Biochemist: The target is an SGNH hydrolase-type esterase domain-containing protein from Bacillota, possibly just one domain of it: MKNVMIFGDSNTWGWDPSNDLVEVIKRWPDEVRWAGILQTELGDDFKVIPEGLNGRTTVWDDPIEEYRCGKDQIIPLLDTHAPLDLVIIMIGTNDLKCRYTVTAQDIANGASIVLDKTLAQVGAFGPNGPKVLLIAPPPLGPIEDGIFKFMFEGNREKSVQMAKFYQGVAESRGVPFFDASTVAKVSDIDGLHLGVDGHAALGKAVAAEVKKILG

The starting nanobody, numbered sequentially along its chain, is: QVQLVESGGGLVQPGGSLRLSCAASGFILELFRMGWFRQDPGKEREFVAALRGSGKSAAYADSVKGRFTISRDNAKNTLYLQMNNPKPEDTAVYYCARPDPFFYLASRRARLYWGQGTQVTVSS

The predicted pose of the binder on its target:
């Protein structure tokens, strides 16, 4: 049994893009979420452990929602789920919120802190040592209205720039990299969250990457 | 102060028509995806129609497609629901709704701003 933890945000949690005009927050069923698709594609020799948190940032404290800072959460989660064979990191989309006022390079440097803390937590991994896959999250689509319009205003171009910086972070640490935008696009409904097709495409593509890393 | 005031409800015959209005104040209506919902006594509110802030696209519940039309007048800051060919099952309190731009999971605040509603009764 190989244990694979996914450290993610609302796209890993399974936020339904239609949520900006509903009374009750909807969450995609487990089998629809890309972490659930990944589990299905890998089969019973793997255990996928999804750790998505709505609003999770790389390194920024959110003074409004609180408890969203990824670097403060990664070590407890690694220890909770030990032993791990692979950690997949896909965070950074929430760093694009206007209240943080950071560049794409700042976001990638934030991801590098989470990555470095993960690699340094040797005791959370099995005898083959730390293994991490860094994923650049899908960029924003157009967000023309709804509750996220002002929250992410003007940051679509910055979101496109993130993948190049994430690739540099992964290369400098010698870890595998995957650009989610090569297979998945966020839903046109809110320009932020994956729909059913994006979840399926991402889960399938990441399954191929996990098999390369873990055999 | 954000206010949404629905009006235009009342008694209507099947096959007739009725126009609901939602007067908005305290915000610029065209900056938000606005919606209409309805509620039967003892049931949850259900989605009826939504209009994007751009005004370029609308979504409708299957039960009202082809009969109801959502629109707005930006100069009057007012959202409309044109109800053509209403049926007895369309009887409900109709609410307009705007997303709460300050909604965050940690805030525990309501996710939508609602008006007080307007009663529509379609005679059987």
């Amino acid at each position: 049994m190989k244990n694979v933890m996914i450290f993610g945000d609302s796209n890993t949690w399974g936020w339904d893009p239609s949520n900006d005009l509903v009374e009750v927050i909807k969450r995609w069923p487990d089998e629809v979420r890309w972490a659930g698709i990944l589990q299905t594609e890998l089969g019973d020799d793997f255990k996928v452990i999804p750790e998505g948190l709505n609003g999770r940032t790389t390194v920024w404290d959110d003074p409004i929602e609180e408890y969203r800072c990824g670097k403060d959460q990664i070590i407890p989660l690694l220890d909770t789920h030990a032993p791990l064979d692979l950690v997949i990191i896909m965070i950074g989309t929430n760093d694009l919120k206007c209240r943080y006022t950071v560049t794409a390079q700042d976001i990638a440097n934030g991801a590098s802190i989470v990555l470095d803390k993960t690699l340094a937590q040797v005791g959370a991994f099995g005898p083959n040592g730390p293994k991490v896959l860094l994923i650049a999250p899908p960029p924003l689509g157009p967000i023309e209205d709804g509750i996220f319009k002002f929250m992410f205003e003007g940051n679509r171009e910055k979101s496109v720039q993130m993948a190049k910086f994430y690739q540099g972070v992964a290369e400098s640490r010698g870890v595998p990299f995957f650009d989610a935008s090569t297979v998945a696009k966020v839903s046109d409904i809110d320009g932020l969250h994956l729909g059913v097709d994006g979840h399926a495409a991402l889960g399938k593509a990441v399954a191929a990457e996990v098999k390369k890393i873990l055999g | 102060q954000v206010q949404l005031v629905e009006s235009g409800g009342g008694l209507v015959q099947p096959g007739g028509s009725l126009r609901l209005s939602c007067a908005a104040s305290g915000f610029i209506l065209e900056l938000f995806r606005m919606g209409w919902f309805r509620q039967d006594p003892g049931k949850e509110r259900e989605f009826v129609a939504a209009l994007r802030g751009s005004g370029k696209s609308a979504a409708y519940a299957d039960s009202v497609k082809g009969r109801f039309t959502i629109s707005r007048d930006n100069a009057k800051n007012t959202l409309y629901l044109q109800m053509n060919n209403p049926k007895p099952e369309d009887t409900a309190v109709y609410y307009c709704a705007r997303p709460d731009p300050f909604f965050y999971l940690a805030s525990r605040r309501a996710r939508l701003y609602w008006g007080q509603g307007t009663q529509v009764t379609v005679s059987s």

Structural biologist: All the structures and binding effects here are predicted by computation, and none is measured in a laboratory.

Biochemist: After G35N+L105I, how well does the nanobody bind?

Structural biologist: Less well than before, the prediction says. In the parent sequence, CDR1's G35 grazes the target's L21, and CDR3's L105 rests on the target's W15. The mutant has no reliable pose, so I can't tell whether the added bulk at 35 or the altered branching at 105 is responsible.

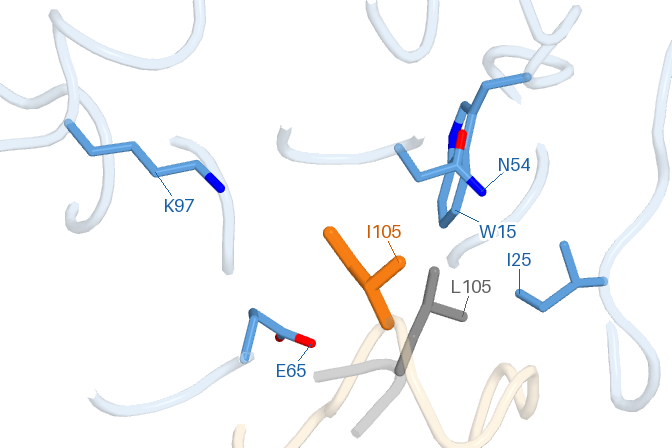
L105I near target W15, I25 and E65, with the old side chain gray, the new one orange and target residues blue. In every panel, a dashed line is a polar contact in that particular model; the discussion ignores those that don't recur across predictions.

Biochemist: Does F32Y+R111Y make it a better binder?

Structural biologist: No, it's predicted to be a worse one. F32 in CDR1 only brushes the target's D145, and R111 in CDR3 has no lasting contact. Such marginal contacts don't explain the loss, and the mutant can't be placed with confidence.

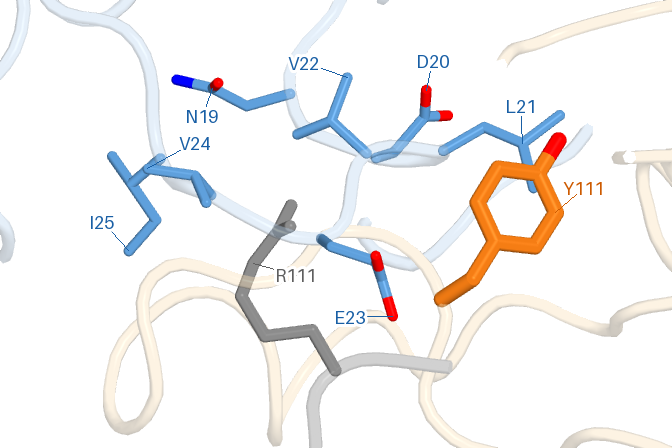
R111Y, overlaid on the parent's pose, with target residues N19 to I25.

Biochemist: Would I regret ordering G53H+A106F+L112M?

Structural biologist: Probably; computed binding gets worse, and the pose is uncertain. G53 in CDR2 hydrogen-bonds through its backbone to the target's D145. In CDR3, A106 skims the target's E65, while L112 lies against its L21 and V22. Rings replacing small residues could crowd the interface, but no mutation is tested alone.

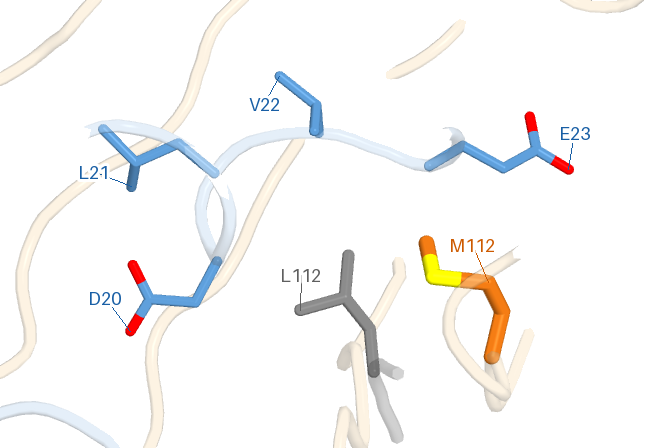
L112M beside target D20, L21, V22 and E23.

Biochemist: Is R52K+Y104E+R111D worth synthesizing for tighter binding?

Structural biologist: No, it's expected to bind worse. R52 in CDR2 forms a salt bridge with the target's D145 and a hydrogen bond to its I189 backbone, while Y104 in CDR3 leans on the target's E65. New carboxylates may be unwelcome on this acidic surface, though without a dependable pose that's only a guess.

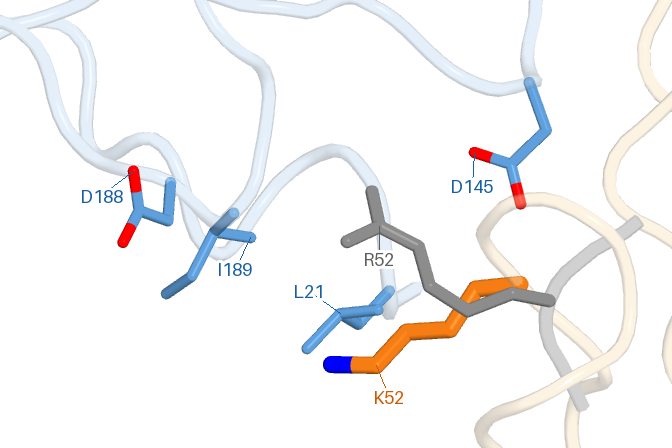
R52K with target L21, D145, D188 and I189.

Biochemist: How does binding look after R33Y+P99I?

Structural biologist: Weaker, in the model. R33 in CDR1 pairs with the target's D20 and touches its L21 and D145; P99 in CDR3 also meets L21. The mutations remove both a charge and a backbone constraint, and no convincing pose emerges to show which matters.

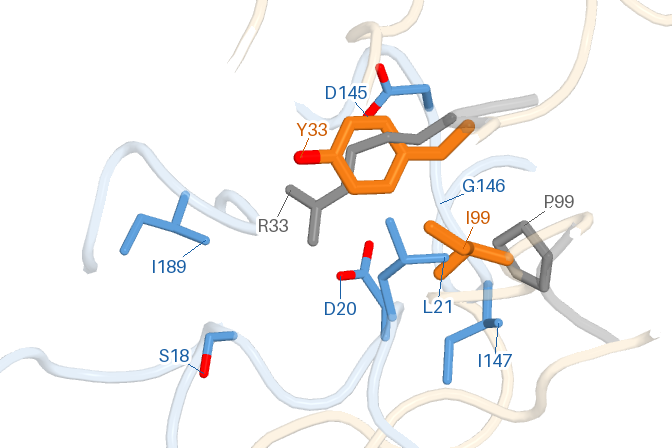
R33Y+P99I, overlaid on the parent's pose, near target D20, L21 and D145.

Biochemist: Does E30I+L31D+M34L improve the binder?

Structural biologist: Yes, it's predicted to, and this becomes the parent sequence. All three lie in CDR1. Where L31 barely reached the target, D31 forms a salt bridge with its K149, packs against K149 and F150, and bonds backbone to backbone with G146. I30 brushes the target's E144 and D145, L34 still grazes its L21, and the binder's R33 stops packing on D145. Moving an acid next to a lysine plausibly helps, but the credit is shared.

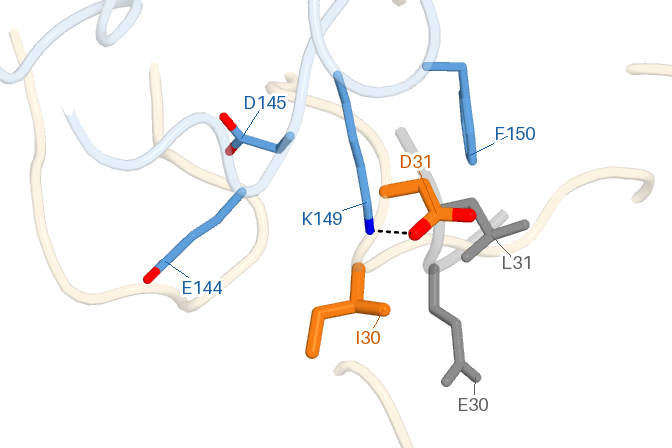
L31D and E30I with target E144, D145, K149 and F150.

Biochemist: Is R52Y something I'd regret ordering?

Structural biologist: No, it improves predicted binding, so it's carried forward. Arginine's salt bridge to the target's D145 and hydrogen bond to its D188 backbone give way to a ring packed against D188 and I189. Nearby, the binder's S54 gains hydrogen bonds to the target's E144 and D145, and its K56 pairs with E144. The binder's D31 and P99 lose some packing, but I infer that a better-seated CDR2 outweighs the losses.

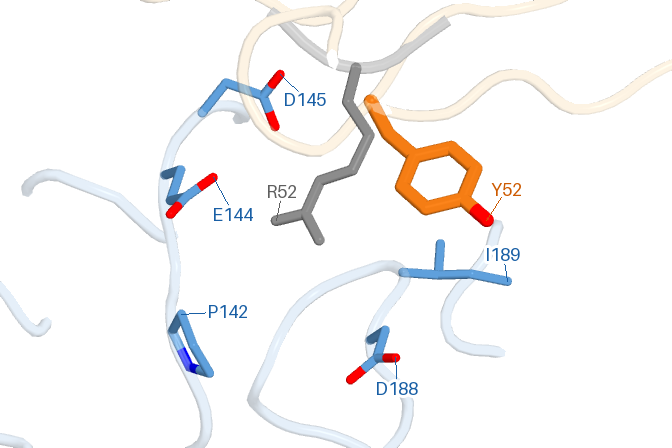
R52Y among target E144, D145, D188 and I189.

Biochemist: If I want tighter binding, should I make K56L+P99V+Y104F?

Structural biologist: No, it's predicted to bind far worse. Leucine can't keep K56's salt bridge to the target's E144. P99 now sits against the target's D20 and I147, while Y104 makes only glancing contacts. Losing the charge pair or the proline could hurt, but the mutant has no trustworthy pose.

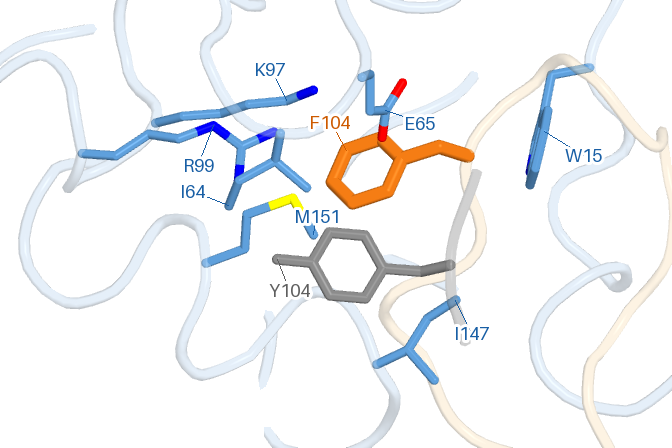
Y104F, overlaid on the parent's pose, near target I64, E65 and I147.

Biochemist: After G35S+G55D, how well does it bind?

Structural biologist: Less well than the parent sequence, by prediction. Position 35 still grazes the target's L21, and position 55 in CDR2 its D145. The binder's A50 and L105 gain contacts, while its R33 and R108 lose them. An aspartate near D145 might be repelled, although the contacts don't settle the cause.

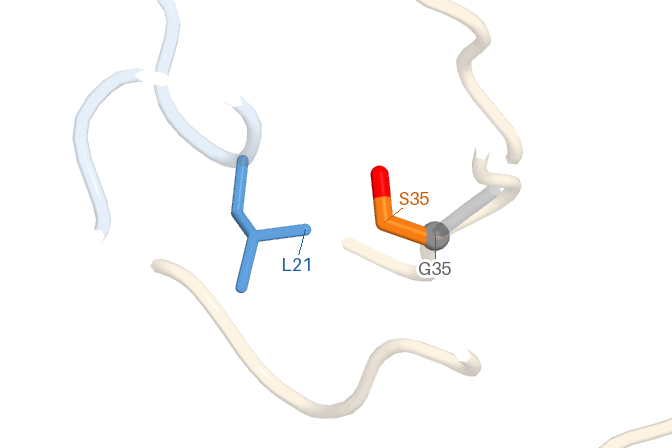
G35S beside target L21.

Biochemist: Does D31Y+P99L+Y104W make a better binder?

Structural biologist: No, a much worse one in the model. Y31 packs on the target's K149 and F150 but forfeits the salt bridge and the backbone bond to G146. L99 keeps proline's partners, and W104 spreads across the target's W15, I25 and I147. The added hydrophobic contact apparently doesn't make up for what is lost.

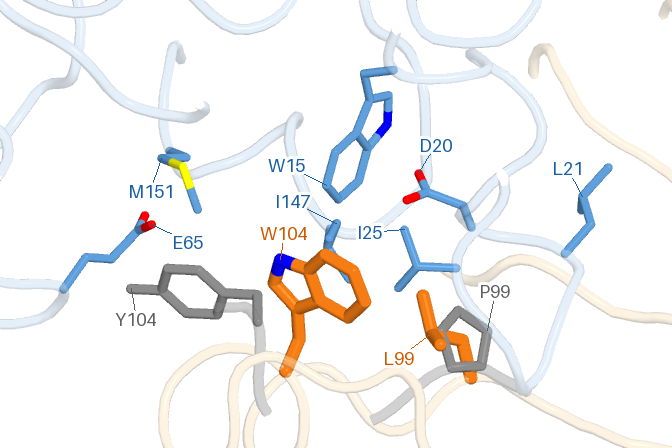
Y104W and P99L with target W15, D20, I25 and I147.

Biochemist: Would I regret ordering Y52F?

Structural biologist: Probably; predicted binding drops. The ring stays on the target's I189 but leaves D188, and the binder's R108 and L112 lose packing on the target's W13 and E23, respectively. Only the hydroxyl is removed, so it seems to matter, perhaps by suiting these polar surroundings, although it shows no steady hydrogen bond in the parent sequence.

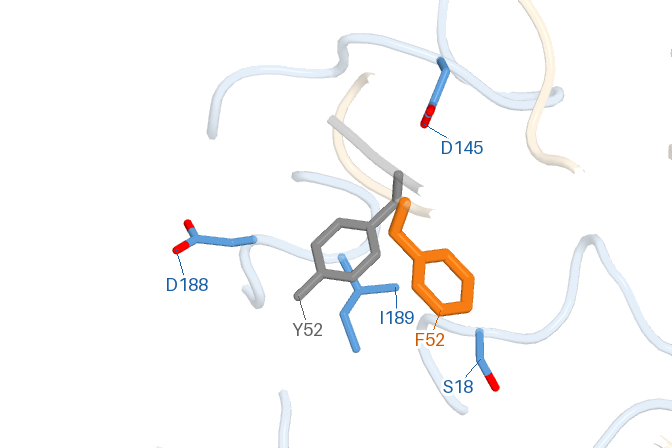
Y52F near target S18, D188 and I189.

Biochemist: Is P101S worth synthesizing?

Structural biologist: No, it's expected to bind far worse, with no credible pose. P101 hardly touches the target's I147, so direct contact can't explain it. Proline restricts the backbone, and I suspect this one holds CDR3 in shape.

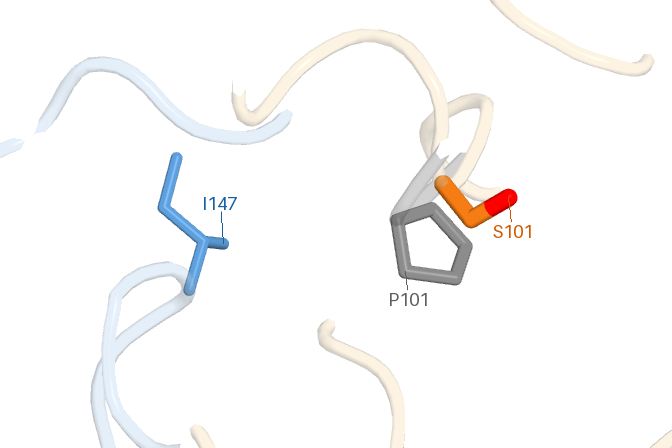
P101S beside target I147.

Biochemist: How well does it bind after F32Y+R33S+L105S?

Structural biologist: Better than before, according to the prediction, making this the new parent sequence. S33 trades arginine's salt bridges with the target's D20 and D145 for a hydrogen bond to D20. The binder's Y52 gains packing on the target's S18 and D20, perhaps using the vacated space. Y32 and S105 only brush the target, and I can't divide the credit among the three.

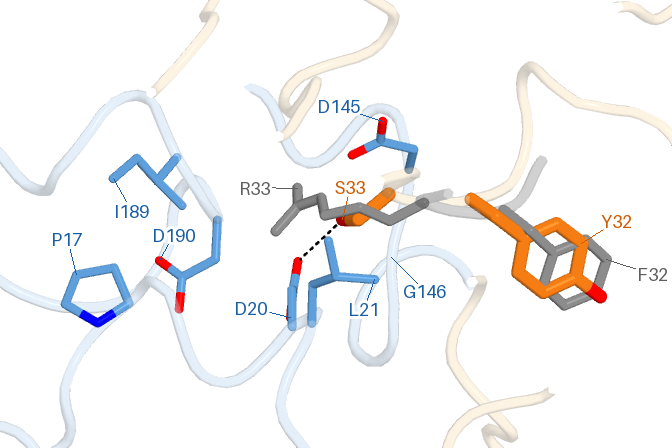
R33S and F32Y with target D20, L21, D145 and G146.

Biochemist: Does G53R+S54T+A106N improve it?

Structural biologist: No, computed binding is much worse. R53 adds a salt bridge to the target's D188, T54 bonds to its E144, and N106 to its E65 backbone. However, the binder's D31, Y52 and Y104 lose packing on the target's F150, D20 and F148, respectively. The new bonds may come at the expense of the overall fit.

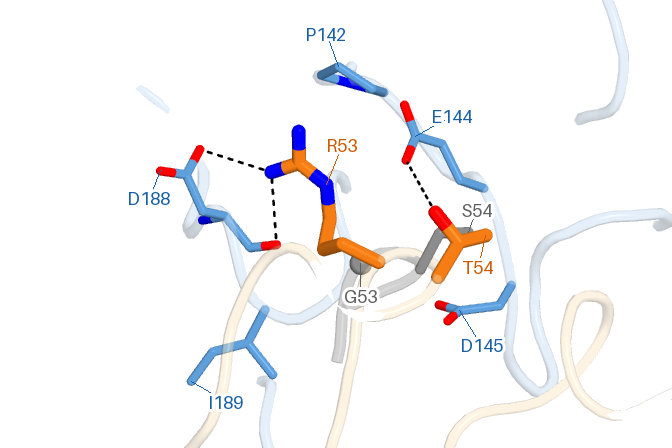
G53R and S54T near target E144, D145 and D188.

Biochemist: Is L29F+Y104N an order I'd regret?

Structural biologist: No, modelled binding improves, and it becomes the parent sequence. Position 29 in CDR1 makes no steady contact either way. Y104 lay against the target's W15, I147, F148 and M151, whereas N104 rests on its I64. The binder's Y52 gains a hydrogen bond to the target's S18 backbone and P99 regains L21, while F37, S54 and L112 lose contacts. A smaller residue may let CDR3 settle differently, though F29 could contribute indirectly.

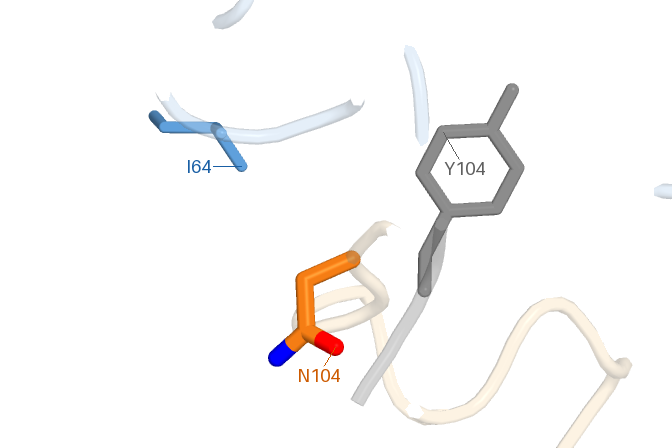
Y104N beside target I64, with the old binder overlaid on the new pose.

Biochemist: For tighter binding, is D31N+L34M+P99V worth making?

Structural biologist: No, it's predicted to bind much more weakly, and its pose is unresolved. Asparagine lacks the charge D31 offers the target's K149, and valine replaces a proline nestled against its L21 and I147. Either could be costly; L34 only skims the target.

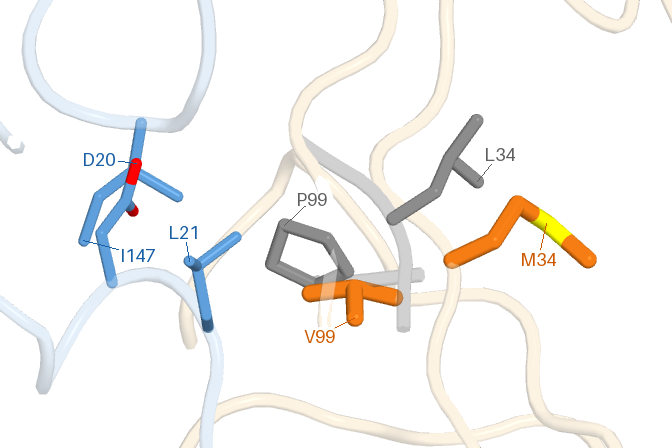
P99V and L34M with target D20, L21 and I147.

Biochemist: After Y52R+G53Y+S105H, how does it bind?

Structural biologist: Far less well, the model says. By now S105 hydrogen-bonds to the target's I64 backbone and E66. H105 instead reaches the target's S10, N94, K97 and H193, while R52 pairs with its D20 and Y53 bonds to its K149. The pose shifts, breaking the binder's D31, S33 and R45 links to the target's G146, D20 and E23, respectively. Those losses seem to outweigh the gains.

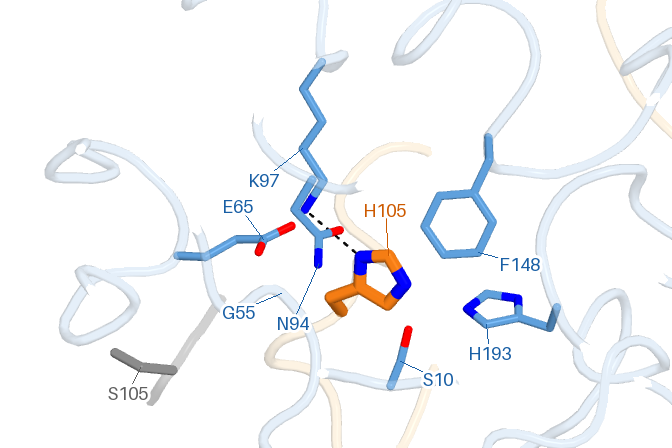
S105H near target S10, N94, K97 and H193, with the old binder overlaid on the new pose.

Biochemist: Does D31L+Y32F+S105L make a better binder?

Structural biologist: No, a far worse one by prediction. L31 keeps the backbone bond to the target's G146 but loses the K149 salt bridge, and F32 remains marginal. L105 packs on the target's W15, E65 and F148 and bonds to E65, giving up serine's bonds to I64 and E66. Despite new backbone bonds from the binder's R108 and A110, trading these polar side chains for leucines looks costly.

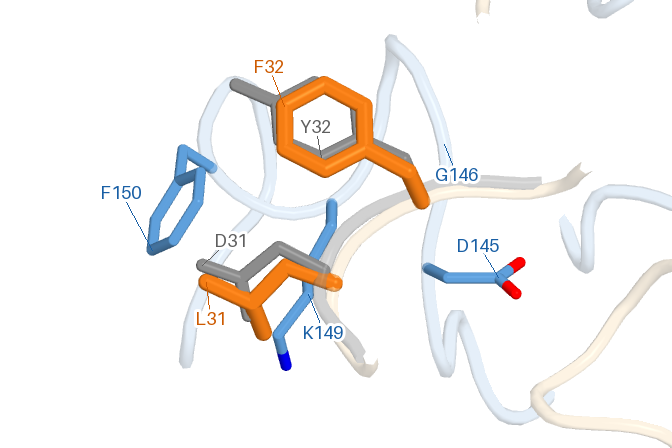
D31L and Y32F with target D145, G146, K149 and F150.

Biochemist: Which design comes out best overall?

Structural biologist: The one carrying L29F+E30I+L31D+F32Y+R33S+M34L+R52Y+Y104N+L105S. It has a confidently modelled interface and is predicted to bind far better than the start: QVQLVESGGGLVQPGGSLRLSCAASGFIFIDYSLGWFRQDPGKEREFVAALYGSGKSAAYADSVKGRFTISRDNAKNTLYLQMNNPKPEDTAVYYCARPDPFFNSASRRARLYWGQGTQVTVSS

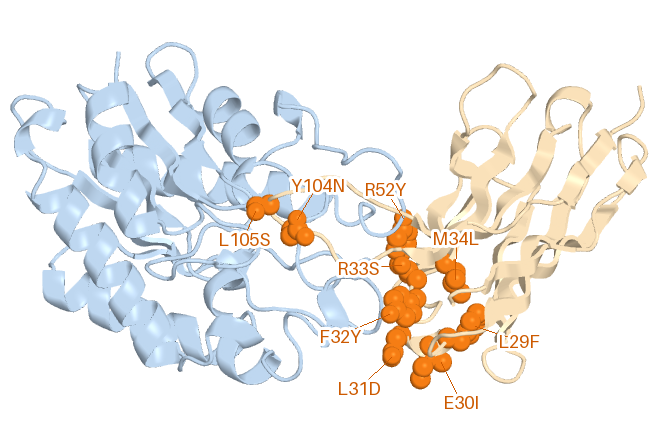
The final complex, with the target pale blue, the binder pale orange and side chains that differ from the start as orange spheres.

Biochemist: So what does this target want from a binder?

Structural biologist: The predictions favor well-placed polar groups around a modest hydrophobic patch, mostly on the target's loops. In CDR1, they favor aspartate at 31 for the target's helical K149 and a small hydrogen-bonding residue at 33 for its D20. In CDR2, the best-supported choice is tyrosine at 52, against the target's S18, D20, L21 and I189. The binder's G53 and S54 offer their backbones to the target's D145, and its K56 pairs with E144.

In CDR3, they favor compact polar residues at 104 and 105 along the target's I64 to E66. The binder's P99, A110 and L112 cover the hydrophobic patch formed by the target's L21, V22, I25 and I147, while framework R45 and W114 hold its E23.

They argue against losing tyrosine's hydroxyl at 52 or the proline at 101. Removing the charge at 31, enlarging G53 and replacing P99 also fare badly, though only ever alongside other mutations. Extra salt bridges or larger rings bring no assured gain in predicted binding when existing contacts are displaced.